# Fitting a minibinder to a Morganellaceae phage protein

The target, a phage protein from Morganellaceae, offered a surface built from loops, a short stretch of strand and a helical face rich in charged side chains. A helical minibinder of 91 residues covered this surface.

Target sequence: MNMTQKTPWNPCQKAIQRVKDPLPIPTECHYCNGDVTIAHHENVFGKAYSKWPWLYICTECRAYVGMHPFTDIPLGTLADKATRNARMSGHRHFEEMRDKIGFERTDAYKFLAKRLGINFRKCHFGWFDIDTCYRAKEICENMIIKRGSNYE

Starting binder: MSLEEEIGELLFQIMAAFFVVGDPDEGEELLKDFAEEKGISVEELKKIILDEDKVEEYFEIAEKIFEEKFKGSEAVKNMEELRKYLLYTLR

A model of the two together, with the target as the first chain:
Amino acid sequence: MNMTQKTPWNPCQKAIQRVKDPLPIPTECHYCNGDVTIAHHENVFGKAYSKWPWLYICTECRAYVGMHPFTDIPLGTLADKATRNARMSGHRHFEEMRDKIGFERTDAYKFLAKRLGINFRKCHFGWFDIDTCYRAKEICENMIIKRGSNYE
Amino acid sequence: MSLEEEIGELLFQIMAAFFVVGDPDEGEELLKDFAEEKGISVEELKKIILDEDKVEEYFEIAEKIFEEKFKGSEAVKNMEELRKYLLYTLR
């Protein structure tokens, strides 16, 4: 039997079953109400670097989000460039805080979720709107500053 | 492909996920897929990557690939910051 290459139109069912709390497939952009389609990284970025190089992308405003590998399940909500930058910046500060404070990863997410006032199970940077990303960044920055190193 | 080269490639893919896609959760998914393929836990994988005798080699491989693929980009100019971020993620 030939190995059939998996695509978002023929995803790996085993991979789908492993995704916890899957988000719905986006069909309409929450920024501009434009249609959402599947695009390959090559068509959006000019090259493909990922083992799963597929995006949901708005055909009008070009907000996008990736998919869980070998699935058609979005990793988060559609994001414009400003939101993507804020997600990455917030996540970087969260990981720095976790390292410097010594949080176990689950405890760090529980701390962040509590300070954001959201359900722990929904505390994913890929799910955050830009305002939530800024709040998360500030929470993590403040925690790093308050604890500091022993020499500060 | 040696284990060192496989881990270097994994780290490169995580760096590209951060830089190109801008989705912080994809990196964790890539770690999970690699660990499952090797039949180990994610925590065991992270310990292997962070082995003090090997970690520099893994990152040098990943960074060389990244520099070749993204020559002239802003990310290449900030490679030290990208390494630092990835190290935080792995710890």
């Amino acid at each position: 039997m030939n190995m059939t290459q998996k695509t978002p139109w023929n995803p790996c069912q085993k991979a789908i079953q492993r995704v916890k709390d899957p988000l719905p497939i986006p069909t309409e952009c929450h920024y501009c109400n434009g249609d959402v389609t599947i695009a390959h990284h090559e068509n959006v970025f000019g090259k493909a670097y990922s083992k799963w190089p597929w995006l949901y992308i708005c055909t009008e405003c070009r907000a996008y989000v990736g998919m869980h590998p070998f699935t058609d399940i979005p990793l988060g909500t559609l994001a414009d460039k400003a939101t993507r930058n804020a997600r990455m910046s917030g996540h970087r500060h969260f990981e720095e805080m976790r390292d410097k404070i010594g949080f176990e990863r689950t405890d760090a997410y529980k701390f962040l979720a509590k300070r954001l006032g959201i359900n722990f199970r929904k505390c994913h940077f890929g799910w955050f709107d830009i305002d939530t990303c800024y709040r998360a960044k500030e929470i993590c920055e403040n925690m790093i500053i308050k604890r500091g190193s022993n020499y500060e | 492909m040696s284990l060192e080269e496989e881990i270097g490639e994994l780290l490169f893919q995580i760096m590209a996920a951060f830089f190109v896609v801008g989705d912080p959760d994809e990196g964790e998914e890539l770690l999970k897929d690699f660990a499952e393929e090797k039949g180990i836990s994610v925590e065991e994988l992270k310990k292997i990557i962070l082995d003090e005798d090997k970690v520099e080699e893994y990152f040098e491989i990943a960074e060389k690939i990244f520099e070749e693929k993204f020559k002239g980009s802003e990310a290449v100019k900030n490679m030290e910051e990208l390494r630092k971020y990835l190290l935080y993620t792995l710890r």

All structures and outcomes here were predicted by computer, without experimental confirmation.

The binder's first two helices lay against the target's Phe45, Tyr49 and nearby loops, while its fifth helix followed the face from Met88 to Asp99. Each candidate was compared with the parent sequence, the highest-ranked design at that point, and only improvements were carried forward.

## The turn into the second helix

The swap D23E ranked better than the starting binder and entered the parent sequence. Asp23 had touched the target's Leu75. Glu23 kept that contact, reached Val65 and hydrogen-bonded to the Gly66 backbone. Its extra methylene probably brought the same carboxylate within reach of a partner.

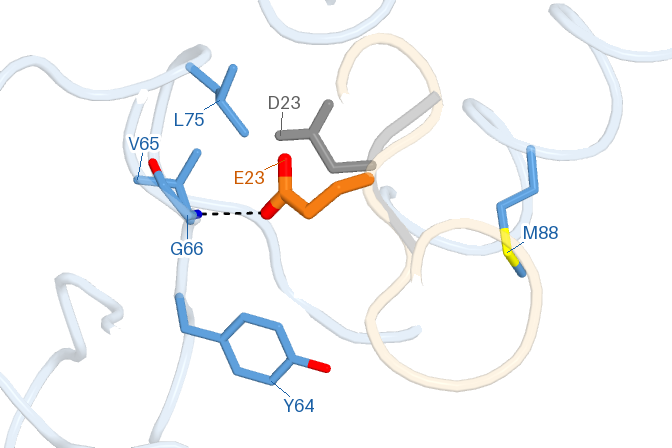
D23E is shown with the old side chain gray, the new one orange, and target residues Tyr64, Val65, Gly66, Leu75 and Met88 blue. Throughout, dashed lines are the polar contacts of just the one model drawn; a bond that most other predictions lack is treated as absent in the text.

With D25Y, computed binding went down sharply. Asp25 had hydrogen-bonded to the backbone of the target's Gly126, whereas tyrosine rested against Pro69. The binder's Val21 also lost its hold on target residues Phe45 and Tyr64, suggesting that the disturbance spread through the turn.

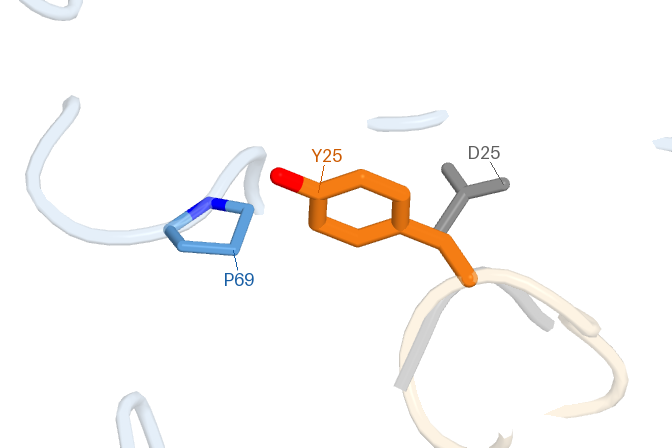
D25Y appears beside target Pro69, with the old binder laid onto the new pose.

## The fifth helix and the tail

Y88L outperformed the parent sequence in silico and was kept. Tyrosine had lain along the target's Glu95, Glu96 and Asp99. Leucine retained the Asp99 contact and a backbone hydrogen bond to Arg98. A smaller side chain may have fitted this acidic patch more easily, although new contacts also appeared farther away.

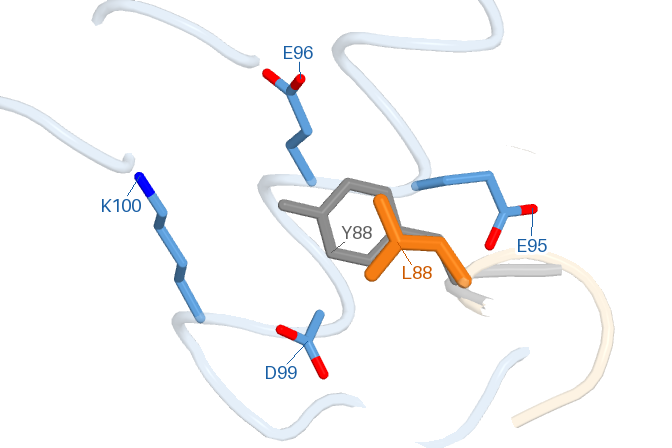
Y88L is drawn with target Glu95, Glu96, Asp99 and Lys100.

The calculation strongly disfavored T89P. Like threonine, proline touched the target's Glu95 and hydrogen-bonded through its backbone to Arg105, so its own contacts did not explain the drop. Proline lacks an amide hydrogen and may have strained the helix, where the binder's Tyr85 lost its packing against target His91.

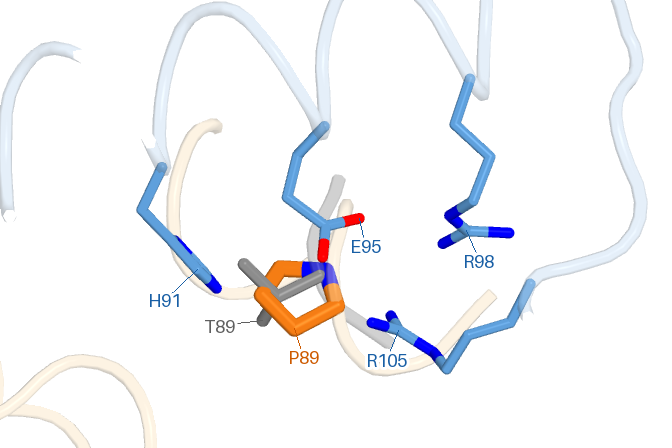
T89P lies among target His91, Glu95, Arg98 and Arg105.

A candidate combining L88K and R91M ranked level with the parent sequence. Lysine preserved leucine's contacts with target Arg98 and Asp99. Methionine, in the tail, gave up a salt bridge to Asp99 and a backbone hydrogen bond to Arg98. Those bonds seemed dispensable, unless the two swaps offset each other.

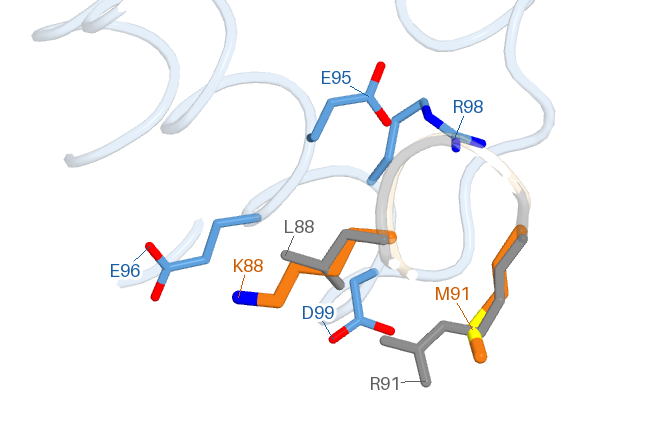
L88K and R91M appear with target Glu95, Glu96, Arg98 and Asp99.

Y85W left computed binding essentially unchanged. Both aromatic side chains can donate a hydrogen bond, and both bonded to the target's His91 and leaned against Arg92. That similarity may have been enough, although tryptophan lost the contact with Met88.

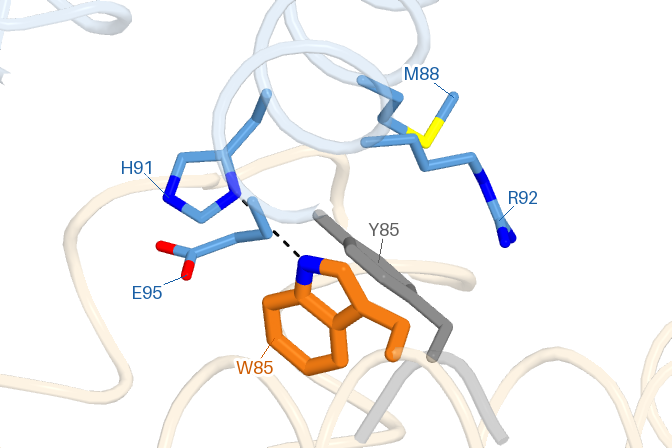
Y85W is shown with target Met88, His91, Arg92 and Glu95.

## The first two helices and their connecting loop

F18W, in the first helix, was neither favored nor disfavored. Tryptophan met the target's Met88 just as phenylalanine had, and its larger ring found no additional partner.

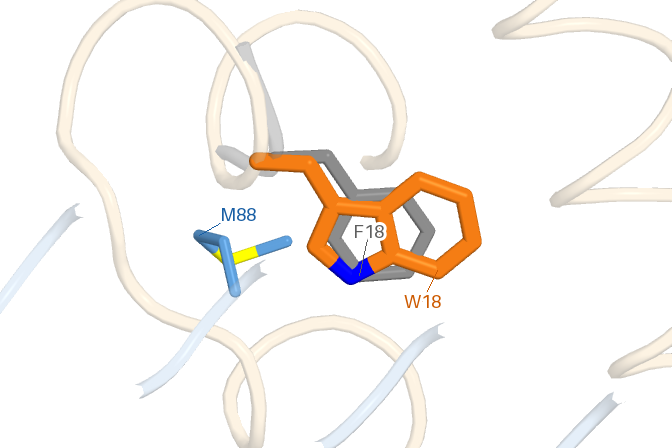
F18W sits beside target Met88.

In the second helix, E37M made little difference to the ranking. Glutamate's salt bridge with the target's Lys51 gave way to a glancing contact. The binder's Asp33 also paired with that lysine, perhaps making a second acid redundant.

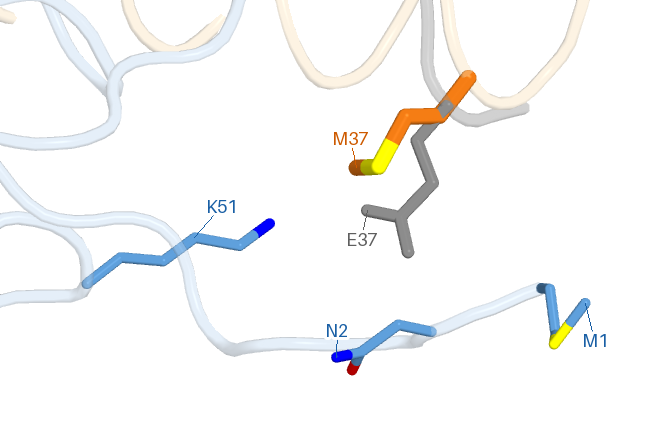
E37M is drawn with target Met1, Asn2 and Lys51.

Together, V20T and E29K underperformed badly in silico. Thr20 kept valine's contact with target Phe45, adding Tyr49 and a backbone hydrogen bond to Tyr64. Lys29 still touched target His68 but lost glutamate's hydrogen bond to it, along with the Pro69 contact. The binder's Val21 and Glu23 also lost their bonds to Tyr64 and Gly66. Either the added polarity or the charge reversal could have been responsible.

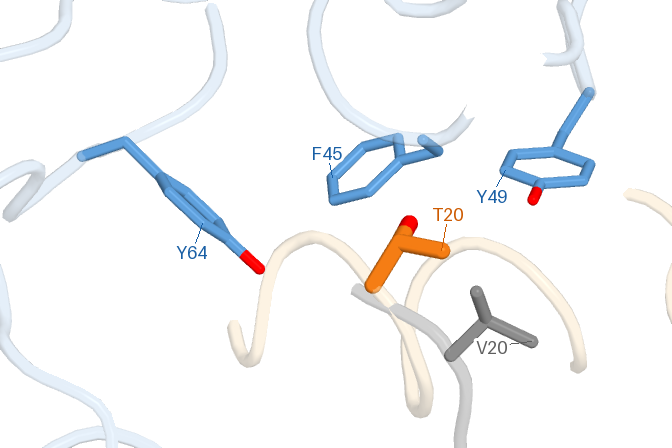
V20T appears with target Phe45, Tyr49 and Tyr64.

Computed binding held steady with F12Y. Either ring lay against the target's Tyr49, and the added hydroxyl gained no hydrogen bond across the interface.

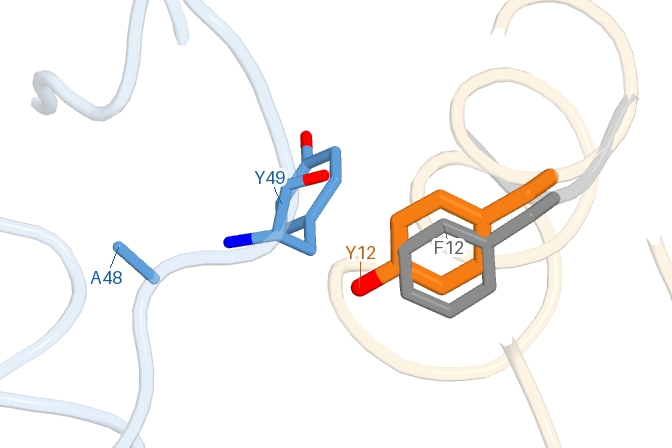
F12Y is shown near target Ala48 and Tyr49.

The candidate carrying V21A and G22Q ranked better and became the parent sequence. At the end of the first helix, alanine preserved valine's contacts with target Phe45 and Tyr49 and its backbone bond to Tyr64. In the loop, glycine had only grazed target Arg84 and Met88, but glutamine settled against both and hydrogen-bonded to Asn85. Filling that space plausibly helped, although neither swap was tested alone.

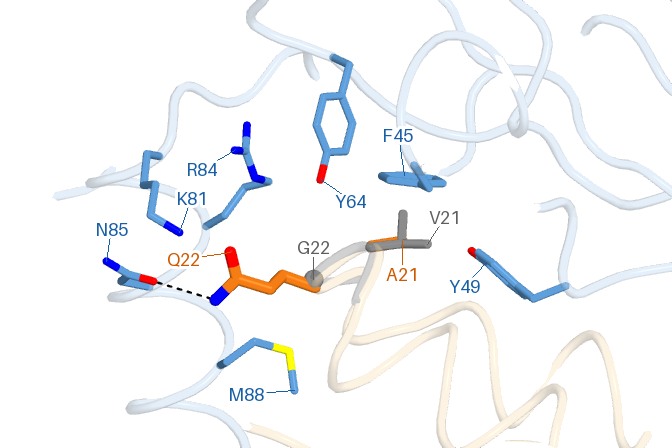
V21A and G22Q are drawn with target Phe45, Tyr49, Tyr64, Lys81, Arg84, Asn85 and Met88.

Pairing A16Y with A17S sent computed binding far down. Both first-helix alanines had touched the target's Tyr49. Tyr16 kept that contact, reached Ser50 and hydrogen-bonded to His41 and the Lys47 backbone, while Ser17 had no stable partner. Tyr49 also lost its contact with the binder's Ala21 and its hydrogen bond to Glu26. Added bulk, added polarity or both may have spoiled the fit around this ring despite the new bonds.

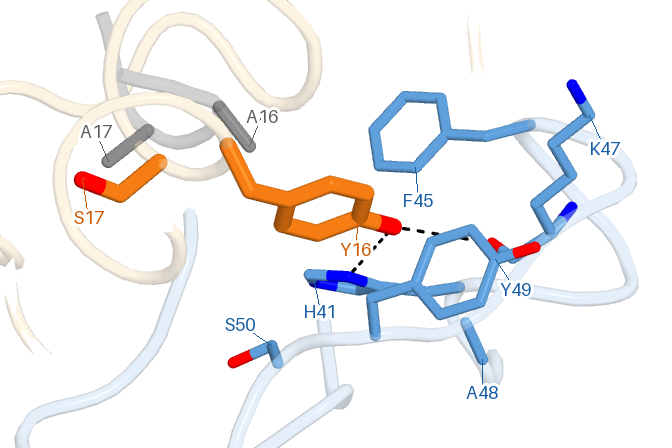
A16Y and A17S appear with target His41, Phe45, Lys47, Ala48, Tyr49 and Ser50.

F12M performed about as well as the parent sequence in silico. Methionine largely surrendered phenylalanine's contact with target Tyr49, suggesting that this position contributed little.

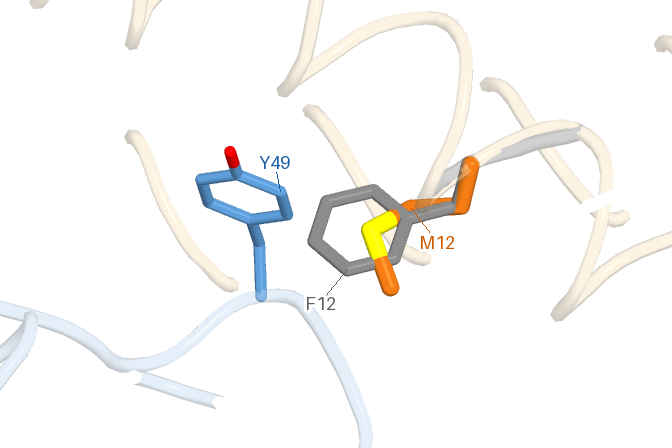
F12M is shown with target Tyr49.

D25E ranked far worse. The hydrogen bond to the target's Gly126 backbone disappeared, glutamate merely brushed Arg105, and the binder shifted on the target. Since tyrosine had lost the same bond, this site probably required aspartate's short reach, which charge alone could not replace.

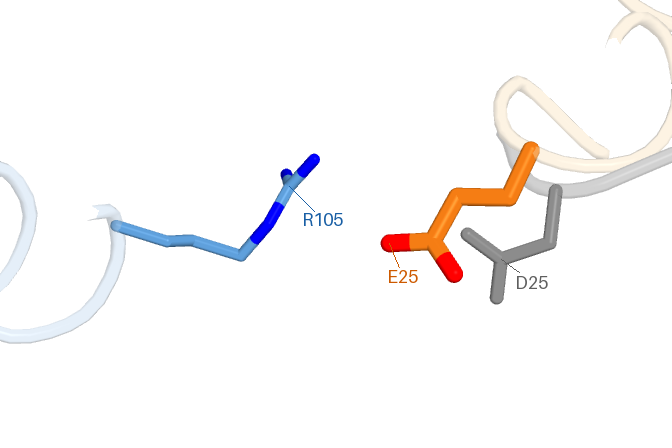
D25E appears near target Arg105, with the old binder superimposed on the new pose.

## The first helix and the tail

A16I with R91T left the ranking about where it was. Isoleucine kept alanine's contact with target Tyr49 and added Ser50, although the binder's Ala17 and Ala21 lost touch with Tyr49. Those two losses alone were therefore unlikely to explain the drop with A16Y and A17S. Thr91 retained the backbone bond to target Arg98 without the Asp99 salt bridge, which again appeared dispensable.

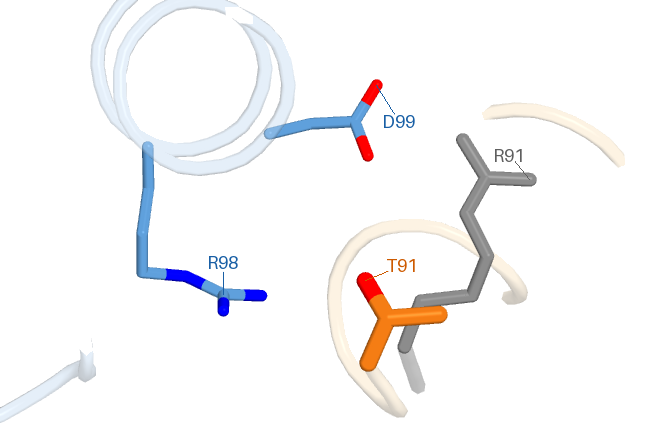
R91T is drawn with target Arg98 and Asp99.

## The whole interface

The best design carried V21A, G22Q, D23E and Y88L. It ranked far better than the starting binder, and its interface was predicted with confidence.

Final binder: MSLEEEIGELLFQIMAAFFVAQEPDEGEELLKDFAEEKGISVEELKKIILDEDKVEEYFEIAEKIFEEKFKGSEAVKNMEELRKYLLLTLR

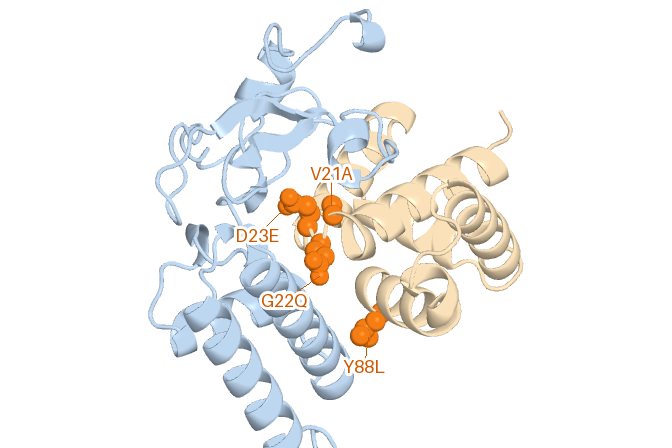
The final complex shows the target in pale blue, the binder in pale orange and the side chains changed from the start as orange spheres.

The predictions favored a closely fitted turn between the binder's first two helices: alanine at 21 together with glutamine at 22, glutamate at 23 to reach the target's Gly66, and the shorter aspartate at 25 for Gly126. On the fifth helix, they preferred leucine to tyrosine at 88 and accepted either tyrosine or tryptophan at 85 as a partner for target His91. Binder positions 12, 18, 37 and 91 tolerated the swaps tried, without gain.

The calculations argued against replacing Asp25 or placing proline at 89. They also disfavored Tyr16 with Ser17 and Thr20 with Lys29, each tested only as a pair. The favored pattern kept compact nonpolar side chains against the target's Phe45 and Tyr49, and a glutamate beside its His68.